The nanobody covered a patch of helices and loops on its target, an NADPH-dependent FMN reductase-like domain-containing protein from saccharomyceta. Hydrophobic side chains lay among charged and polar ones across this surface.

Target sequence: MSSIVRNSGNAARKSILILSASQYLSGRPISEVVKADWVKDKARDIADKFDNVGFTVDPTNVPETLECLQKTIQGNAWDGVIFGWCTRGRVEFTVLFEKMVSVVFRQASVQPELKIMFCEGPQDLVQTTRRNFAV

Starting nanobody: QVQLQESGGGLVQPGGSLRLSCAASGSISDSYTMGWYRQAPGKQREPVAISYSDGSTFYAEPVKGRFTISRDNAQNKVYLQMNSLKPEDTAVYYCWLFDGEDGTSSWGQGTQVTVSS

Backbone model:
Amino acid sequence: MSSIVRNSGNAARKSILILSASQYLSGRPISEVVKADWVKDKARDIADKFDNVGFTVDPTNVPETLECLQKTIQGNAWDGVIFGWCTRGRVEFTVLFEKMVSVVFRQASVQPELKIMFCEGPQDLVQTTRRNFAV
Amino acid sequence: QVQLQESGGGLVQPGGSLRLSCAASGSISDSYTMGWYRQAPGKQREPVAISYSDGSTFYAEPVKGRFTISRDNAQNKVYLQMNSLKPEDTAVYYCWLFDGEDGTSSWGQGTQVTVSS
Repeated sequence: MSSIVRNSGNAARKSILILSASQYLSGRPISEVVKADWVKDKARDIADKFDNVGFTVDPTNVPETLECLQKTIQGNAWDGVIFGWCTRGRVEFTVLFEKMVSVVFRQASVQPELKIMFCEGPQDLVQTTRRNFAV
Repeated sequence: QVQLQESGGGLVQPGGSLRLSCAASGSISDSYTMGWYRQAPGKQREPVAISYSDGSTFYAEPVKGRFTISRDNAQNKVYLQMNSLKPEDTAVYYCWLFDGEDGTSSWGQGTQVTVSS
């Protein structure tokens, strides 16, 4: 299940899809995770250049999550995808992570400008975005 | 395939305690996560406590300091000690296992916990 955070119709703004299991692994809706990072002072100078859209990764229903991810990544002209920390920070989620990467990589073959990004830890969305875009 | 069997639910007064147990059987990999989710009537299922394969744990904010998850890896069991129970803890509690080798989830059938005077 994914959520729409902002209108993606502004051609000057970059559209970033954020993949996070926070709802299921930490009880935090992804809209809260995104908002918490992007309201910080360190984000102020670049926040108006990005539309952040959260996609809820459900490790309790992997086949449906992958199907929804495929539809979501195909349904918009994304500029970037961020893989959240929950799925890559613990070894038992490695296979889920690989399956999600495979879905995103198939789309990248037809969208070569798509930035594929990975958080280095919790609450790392702004820094991950900053290091991958010329802002 | 993995089968999960819960026990230990029931009716308890506010301030009381319960201990939930869950036994996993079947084809279980060496790397797995177990934990507890709960669902109150008309609400979405939410995580309560999770014991990750590396020994770390997660607790939902409403249960921190009151609930303790523990794990017996030799028997593939997980336990949830629930102390200082409140009416808002009333829910069906589900055992959950995520198998790290094939990236799949398994659920128990759930056990009812009711906190009421």

The structures and binding effects described here came from computation, so they are plausible estimates rather than measurements. Numbering runs sequentially along each chain, not by an antibody scheme, and residues belong to the binder unless marked as the target's.

At the start, CDR1 met target Glu92, CDR2 reached from target Leu25 and Ser26 to Arg90, Glu92 and Phe93, and CDR3 spanned target Pro59, Thr60, Phe93, Leu96 and Lys99. Framework residues touched target Tyr24 and Thr60. Each variant was compared with the parent sequence, the best design up to that point.

## Variant 1: S31T, S53G, F98N

Together, S31T, S53G and F98N greatly reduced predicted binding. Ser31 had been peripheral, but Ser53 had hydrogen-bonded to target Glu92, and Phe98 had rested against target Pro59, Glu92, Phe93 and Leu96. No reliable pose remained, perhaps because a hydroxyl and a large nonpolar ring were both lost.

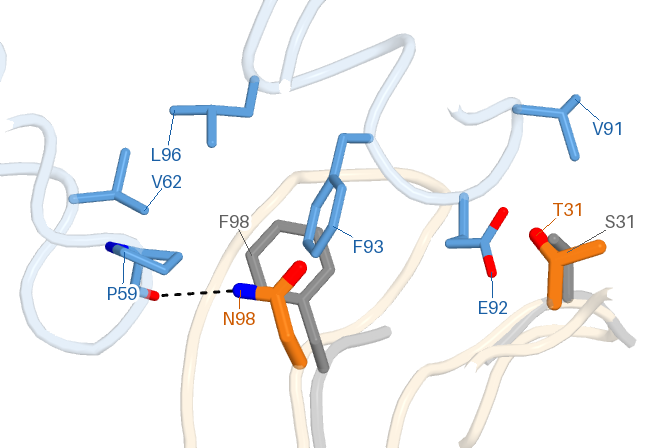
F98N and S31T near target Pro59, Val91, Glu92 and Phe93, with old side chains gray, new ones orange and target residues blue. Only one of the repeated predictions is pictured each time, with dashes for its possible hydrogen bonds; a bond that most other predictions lack is treated as absent in the text.

## Variant 2: W96Y, G100K

With W96Y and G100K, predicted binding was sharply reduced. Trp96 had lain against target Leu25 and Thr60, while Gly100 grazed target Glu92 and Val95. A smaller ring or a crowded CDR3 could have been responsible, but the variant's placement was too uncertain to tell.

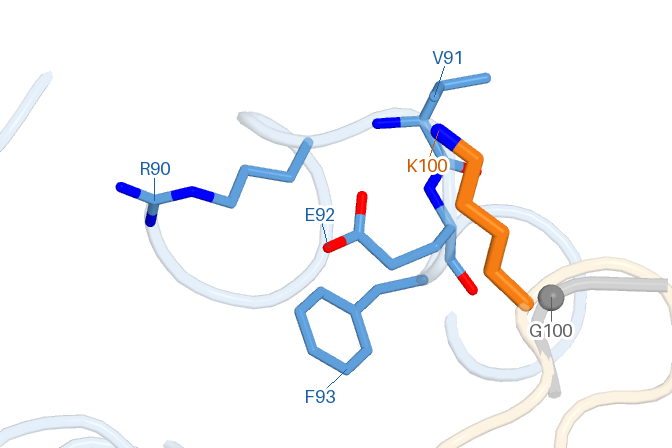
G100K laid onto the parent pose, beside target Arg90 through Phe93.

## Variant 3: F98Y, E101M, S105N

The changes F98Y, E101M and S105N reduced predicted binding. The nanobody adopted a different pose: positions 98 and 105 both left target Pro59, with Tyr98 hydrogen-bonding to target Gln70 and Asn105 to target Ser109. Met101 found no stable partner. The new bonds apparently did not compensate for the original fit.

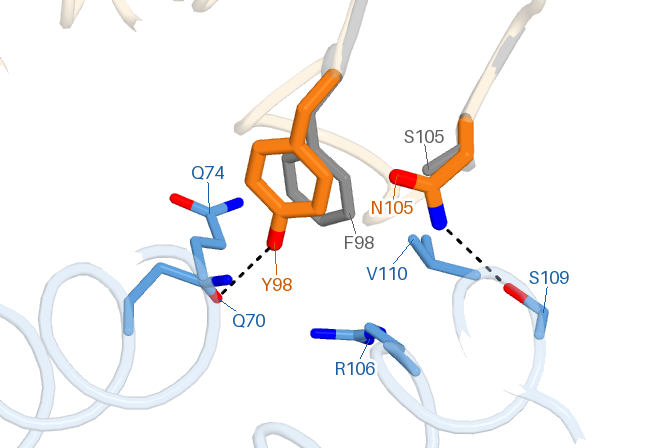
F98Y and S105N near target Gln70, Ser109 and Val110, with the old binder laid onto the new pose.

## Variant 4: D54E, F98L

Pairing D54E with F98L strongly reduced predicted binding and left no dependable pose. Asp54 had only brushed target Arg90, whereas Phe98 had been central. Leucine is also hydrophobic, so the ring's size or shape may have mattered, although D54E could have contributed.

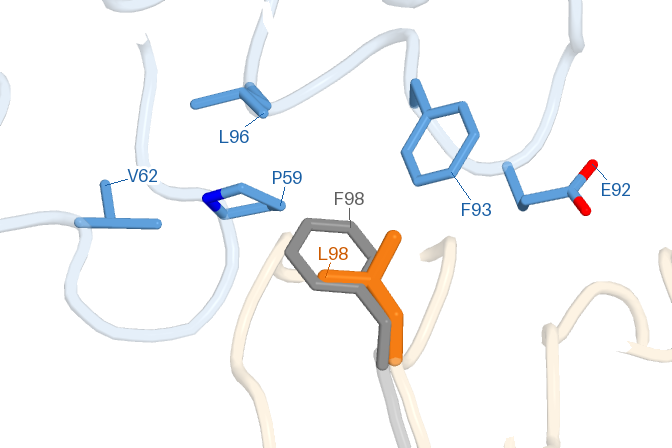
F98L among target Pro59, Phe93 and Leu96.

## Variant 5: W96L, G100F

After W96L and G100F, predicted binding was greatly reduced, and the complex was poorly defined. Leucine offered less surface than tryptophan for covering target Leu25 and Thr60, while phenylalanine put bulk where a flexible glycine had been. Either could have unsettled CDR3.

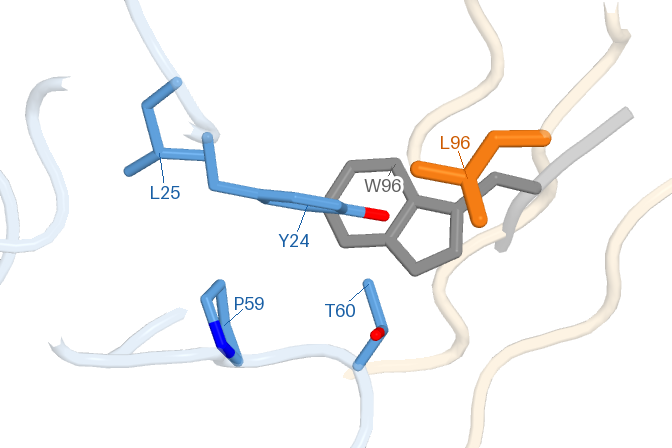
W96L beside target Leu25, Pro59 and Thr60.

## Variant 6: G100L, D102S, G103F

Combining G100L, D102S and G103F severely reduced predicted binding. Asp102 had bonded to target Lys99 through its backbone, which serine could in principle also do. Replacing two glycines near target Val95 may have distorted the loop, though no trustworthy pose was available to show this.

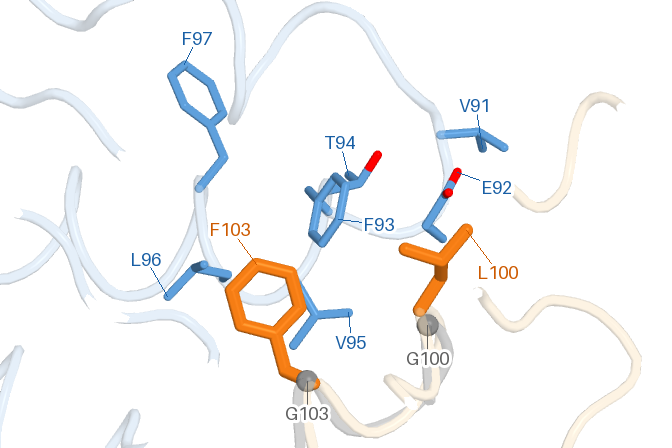
G103F and G100L laid onto the parent pose, near target Glu92, Val95 and Leu96.

## Variant 7: T33I, S53K

T33I and S53K improved predicted binding. Ile33 gave up threonine's hydrogen bond to target Glu92 but packed against both that residue and target Phe93. Lys53 kept the backbone bond to target Glu92 and replaced serine's side-chain bond with packing; no salt bridge appeared.

Added nonpolar contact may have outweighed the losses, which included Tyr52's contacts with target Leu25 and Phe93. Both changes entered the parent sequence.

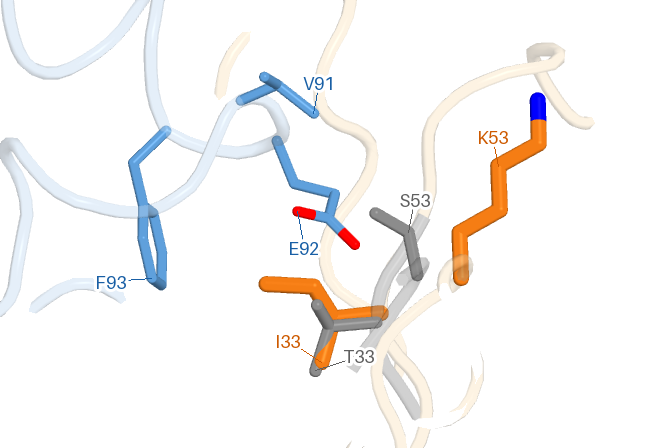
T33I and S53K beside target Val91, Glu92 and Phe93.

## Variant 8: F58Y

F58Y left predicted binding essentially unchanged. The ring still lay against target Leu25 and Ser26, and its new hydroxyl bonded to the latter's backbone. That bond may only have repaid the cost of taking polar groups out of water. Phe58 was retained.

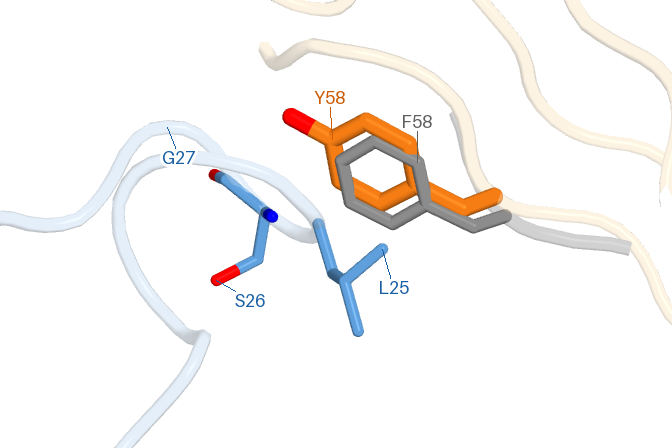
F58Y next to target Leu25, Ser26 and Gly27.

## Variant 9: F98W, S105E

Introducing F98W and S105E greatly reduced predicted binding, leaving no credible pose. Phe98 had touched target Pro59 and Phe93, and Ser105 had bonded to that proline's backbone. A larger ring may not have fitted, and glutamate normally cannot donate a hydrogen bond as serine does.

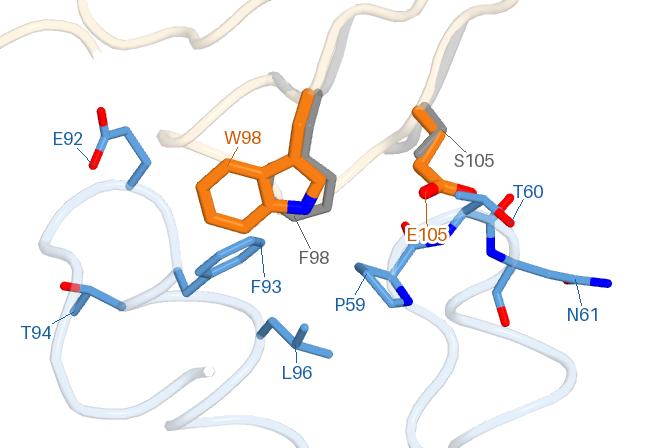
F98W and S105E laid onto the parent pose, near target Pro59, Thr60 and Phe93.

## Variant 10: D54A, F98M

The D54A and F98M variant had much reduced predicted binding and could not be placed reliably. In the parent sequence, Asp54 now formed a salt bridge with target Arg90. Alanine removed that charge while methionine removed the ring at 98, and either loss could have mattered.

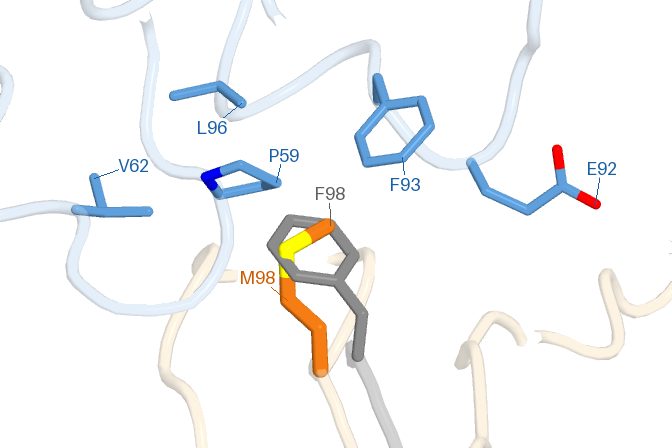
F98M near target Pro59, Phe93 and Leu96.

## Variant 11: Y52F

On its own, Y52F improved predicted binding. Phe52 kept contact with target Arg90 and Glu92 and also reached target Phe93. Tyrosine's hydroxyl had already lost its bond to target Leu25, so removing it plausibly let the ring settle better.

Elsewhere, Phe58 exchanged target Ser26 for Cys86, Trp96 gained target Pro59, Tyr37 gained target Thr60, and Asp102 lost its bond to target Lys99. The change was carried forward.

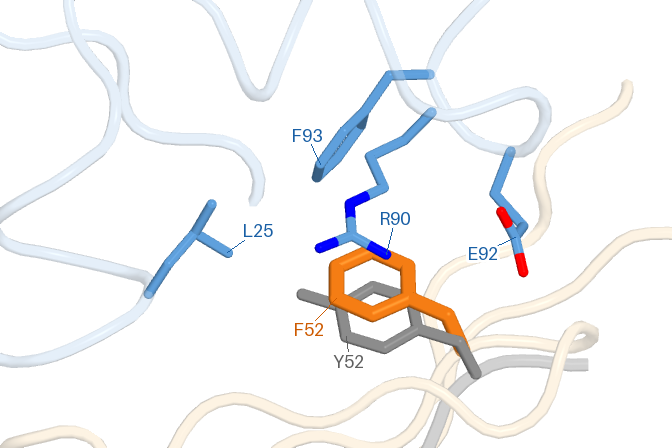
Y52F among target Leu25, Arg90, Glu92 and Phe93.

## Variant 12: Y59H, F98M

With Y59H and F98M, predicted binding was reduced. His59, like tyrosine, only skimmed target Ser26. Met98 kept target Phe93 but lost target Pro59, as did the Ser105 hydrogen bond, suggesting that a flexible chain spanned this gap less well than phenylalanine.

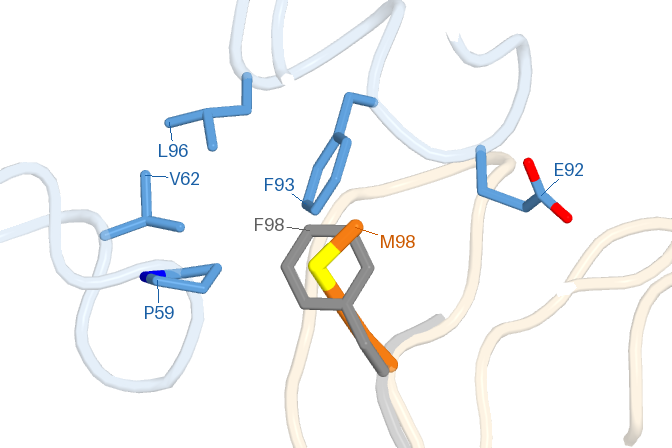
F98M with target Pro59, Val62 and Phe93.

## Variant 13: S31L, E101D, G103A

S31L, E101D and G103A together improved predicted binding. Leu31 packed against target Val91 and Glu92, and Ala103 against target Val95 and Leu96, where the old residues had made little contact. Asp101 stayed marginal. The added packing was a likely explanation, though no change was tested alone, and all three joined the parent sequence.

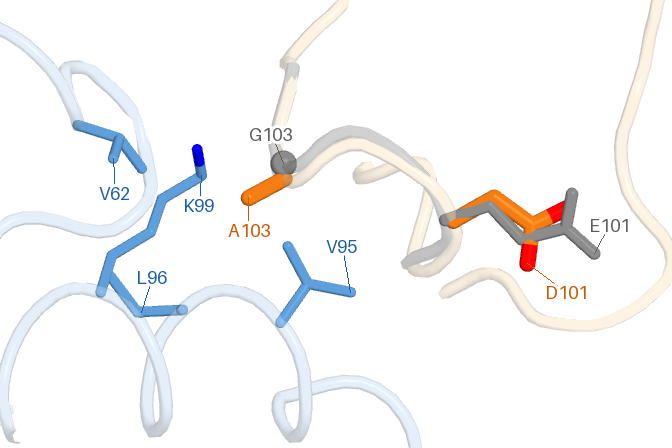
G103A and E101D near target Val95, Leu96 and Lys99.

## Variant 14: I33L, I50R, F52L

The combination of I33L, I50R and F52L reduced predicted binding. Leu33 kept isoleucine's partners, but Leu52 no longer reached target Phe93. Arg50 gained a bond to the backbone of target Leu25 while bringing charge beside its nonpolar side chain. That charge or the missing ring may have been costly.

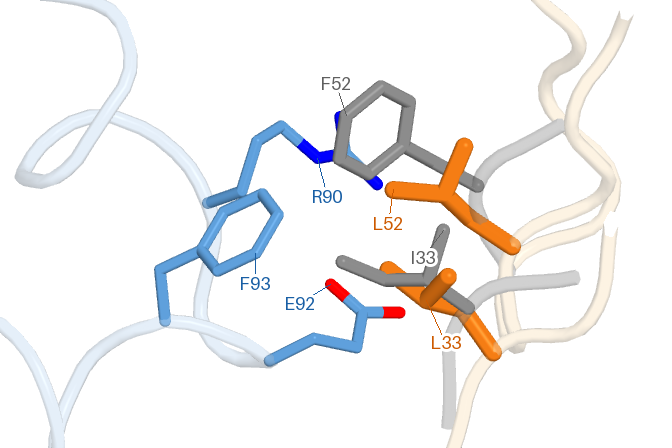
F52L and I33L beside target Arg90, Glu92 and Phe93.

## Variant 15: L31G, W96M

L31G with W96M sharply reduced predicted binding. Gly31 lost leucine's packing against target Val91 and Glu92, and Met96 did not hold tryptophan's contacts with target Pro59 and Thr60. Phe52 also slipped off target Glu92, so coverage thinned on both target loops.

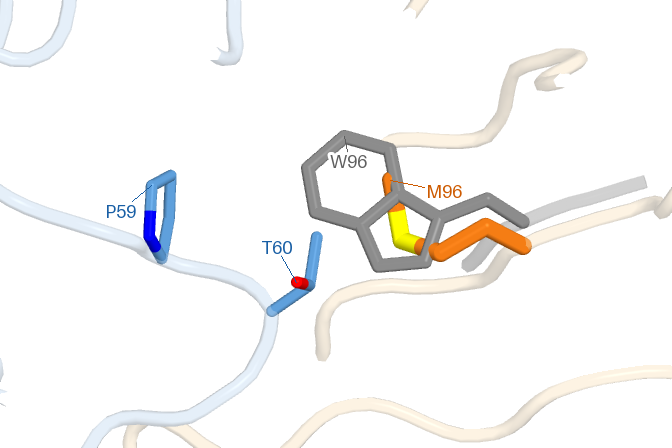
W96M beside target Pro59 and Thr60.

## Variant 16: Y59I

After Y59I, predicted binding was about the same, and the change was not kept. Tyr59 had scarcely reached target Ser26, and isoleucine made no lasting contact. This tolerance hinted that F98M had been the costlier change in variant 12.

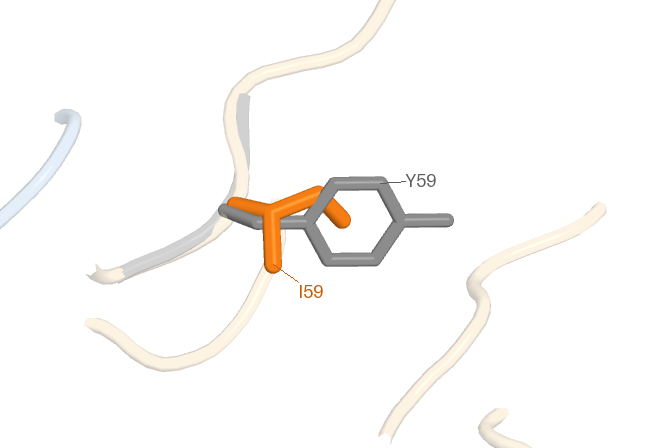
Y59I, with no target residue close enough to draw.

## Variant 17: L31G, A103F

L31G and A103F greatly reduced predicted binding. Phe103 added target Val62 and Lys99 to alanine's partners, but Gly31 lost its packing and Tyr37 no longer rested on target Thr60. Whether the larger ring did harm or simply failed to offset the missing leucine remained unclear.

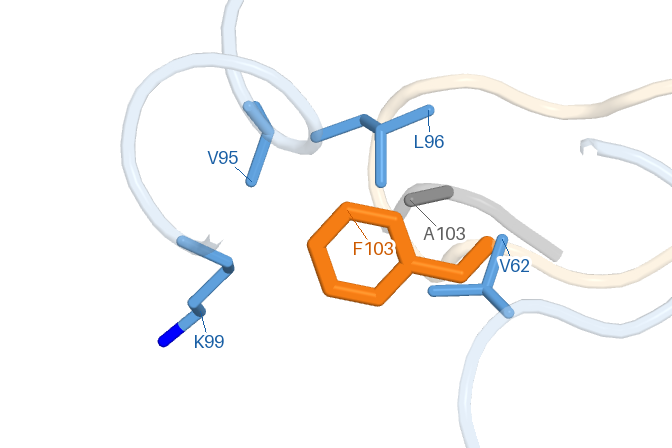
A103F among target Val62, Val95, Leu96 and Lys99.

## Variant 18: L31E, F98Q

With L31E and F98Q, predicted binding was strongly reduced, and no convincing pose emerged. Glu31 may have repelled target Glu92, against which leucine had packed, while polar glutamine was probably a poor substitute for the ring touching target Pro59 and Phe93.

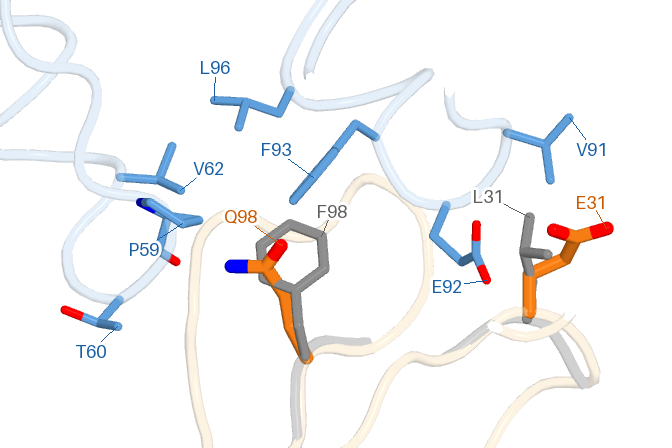
F98Q and L31E laid onto the parent pose, near target Pro59, Glu92 and Phe93.

## The resulting design

Variant 13 was the best overall, carrying S31L, T33I, Y52F, S53K, E101D and G103A. Its predicted binding was greatly improved over the start, and its interface was modelled with confidence.

Final sequence: QVQLQESGGGLVQPGGSLRLSCAASGSISDLYIMGWYRQAPGKQREPVAISFKDGSTFYAEPVKGRFTISRDNAQNKVYLQMNSLKPEDTAVYYCWLFDGDDATSSWGQGTQVTVSS

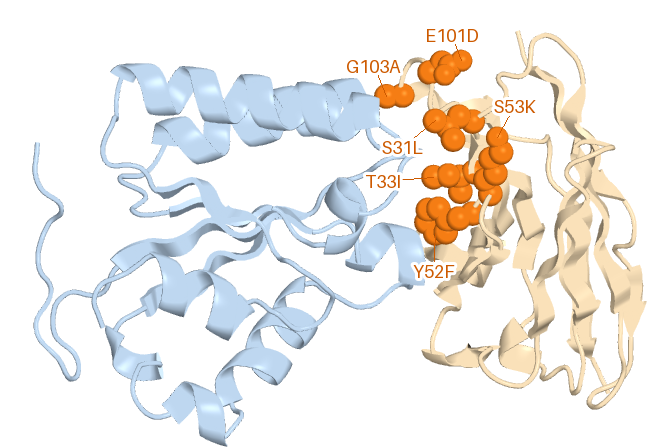
The final complex, with the target pale blue, the binder pale orange and side chains that differ from the start as orange spheres.

The predictions favored nonpolar packing around the target's Arg90 to Phe93 loop, despite its charges. Leu31, Ile33 and Phe52 supplied it, alongside hydrogen bonds from Ser56 and the Lys53 backbone. Target Pro59 and Thr60 were covered by aromatic Tyr37, Trp96, Phe98 and Trp107, with Ser105 as a small hydrogen-bond donor. Pro47, Ile50 and Phe58 enclosed target Leu25, and compact Ala103 suited target Val95 and Leu96.

The predictions argued most consistently against replacing Trp96 or Phe98. They also disfavored bulk at 100 or 103, glycine or glutamate at 31, and possibly charge at 50, although all of these were tested alongside other changes. Extra hydrogen bonds brought no evident advantage, whereas predicted gains accompanied modest additions of hydrophobic contact around an intact aromatic core.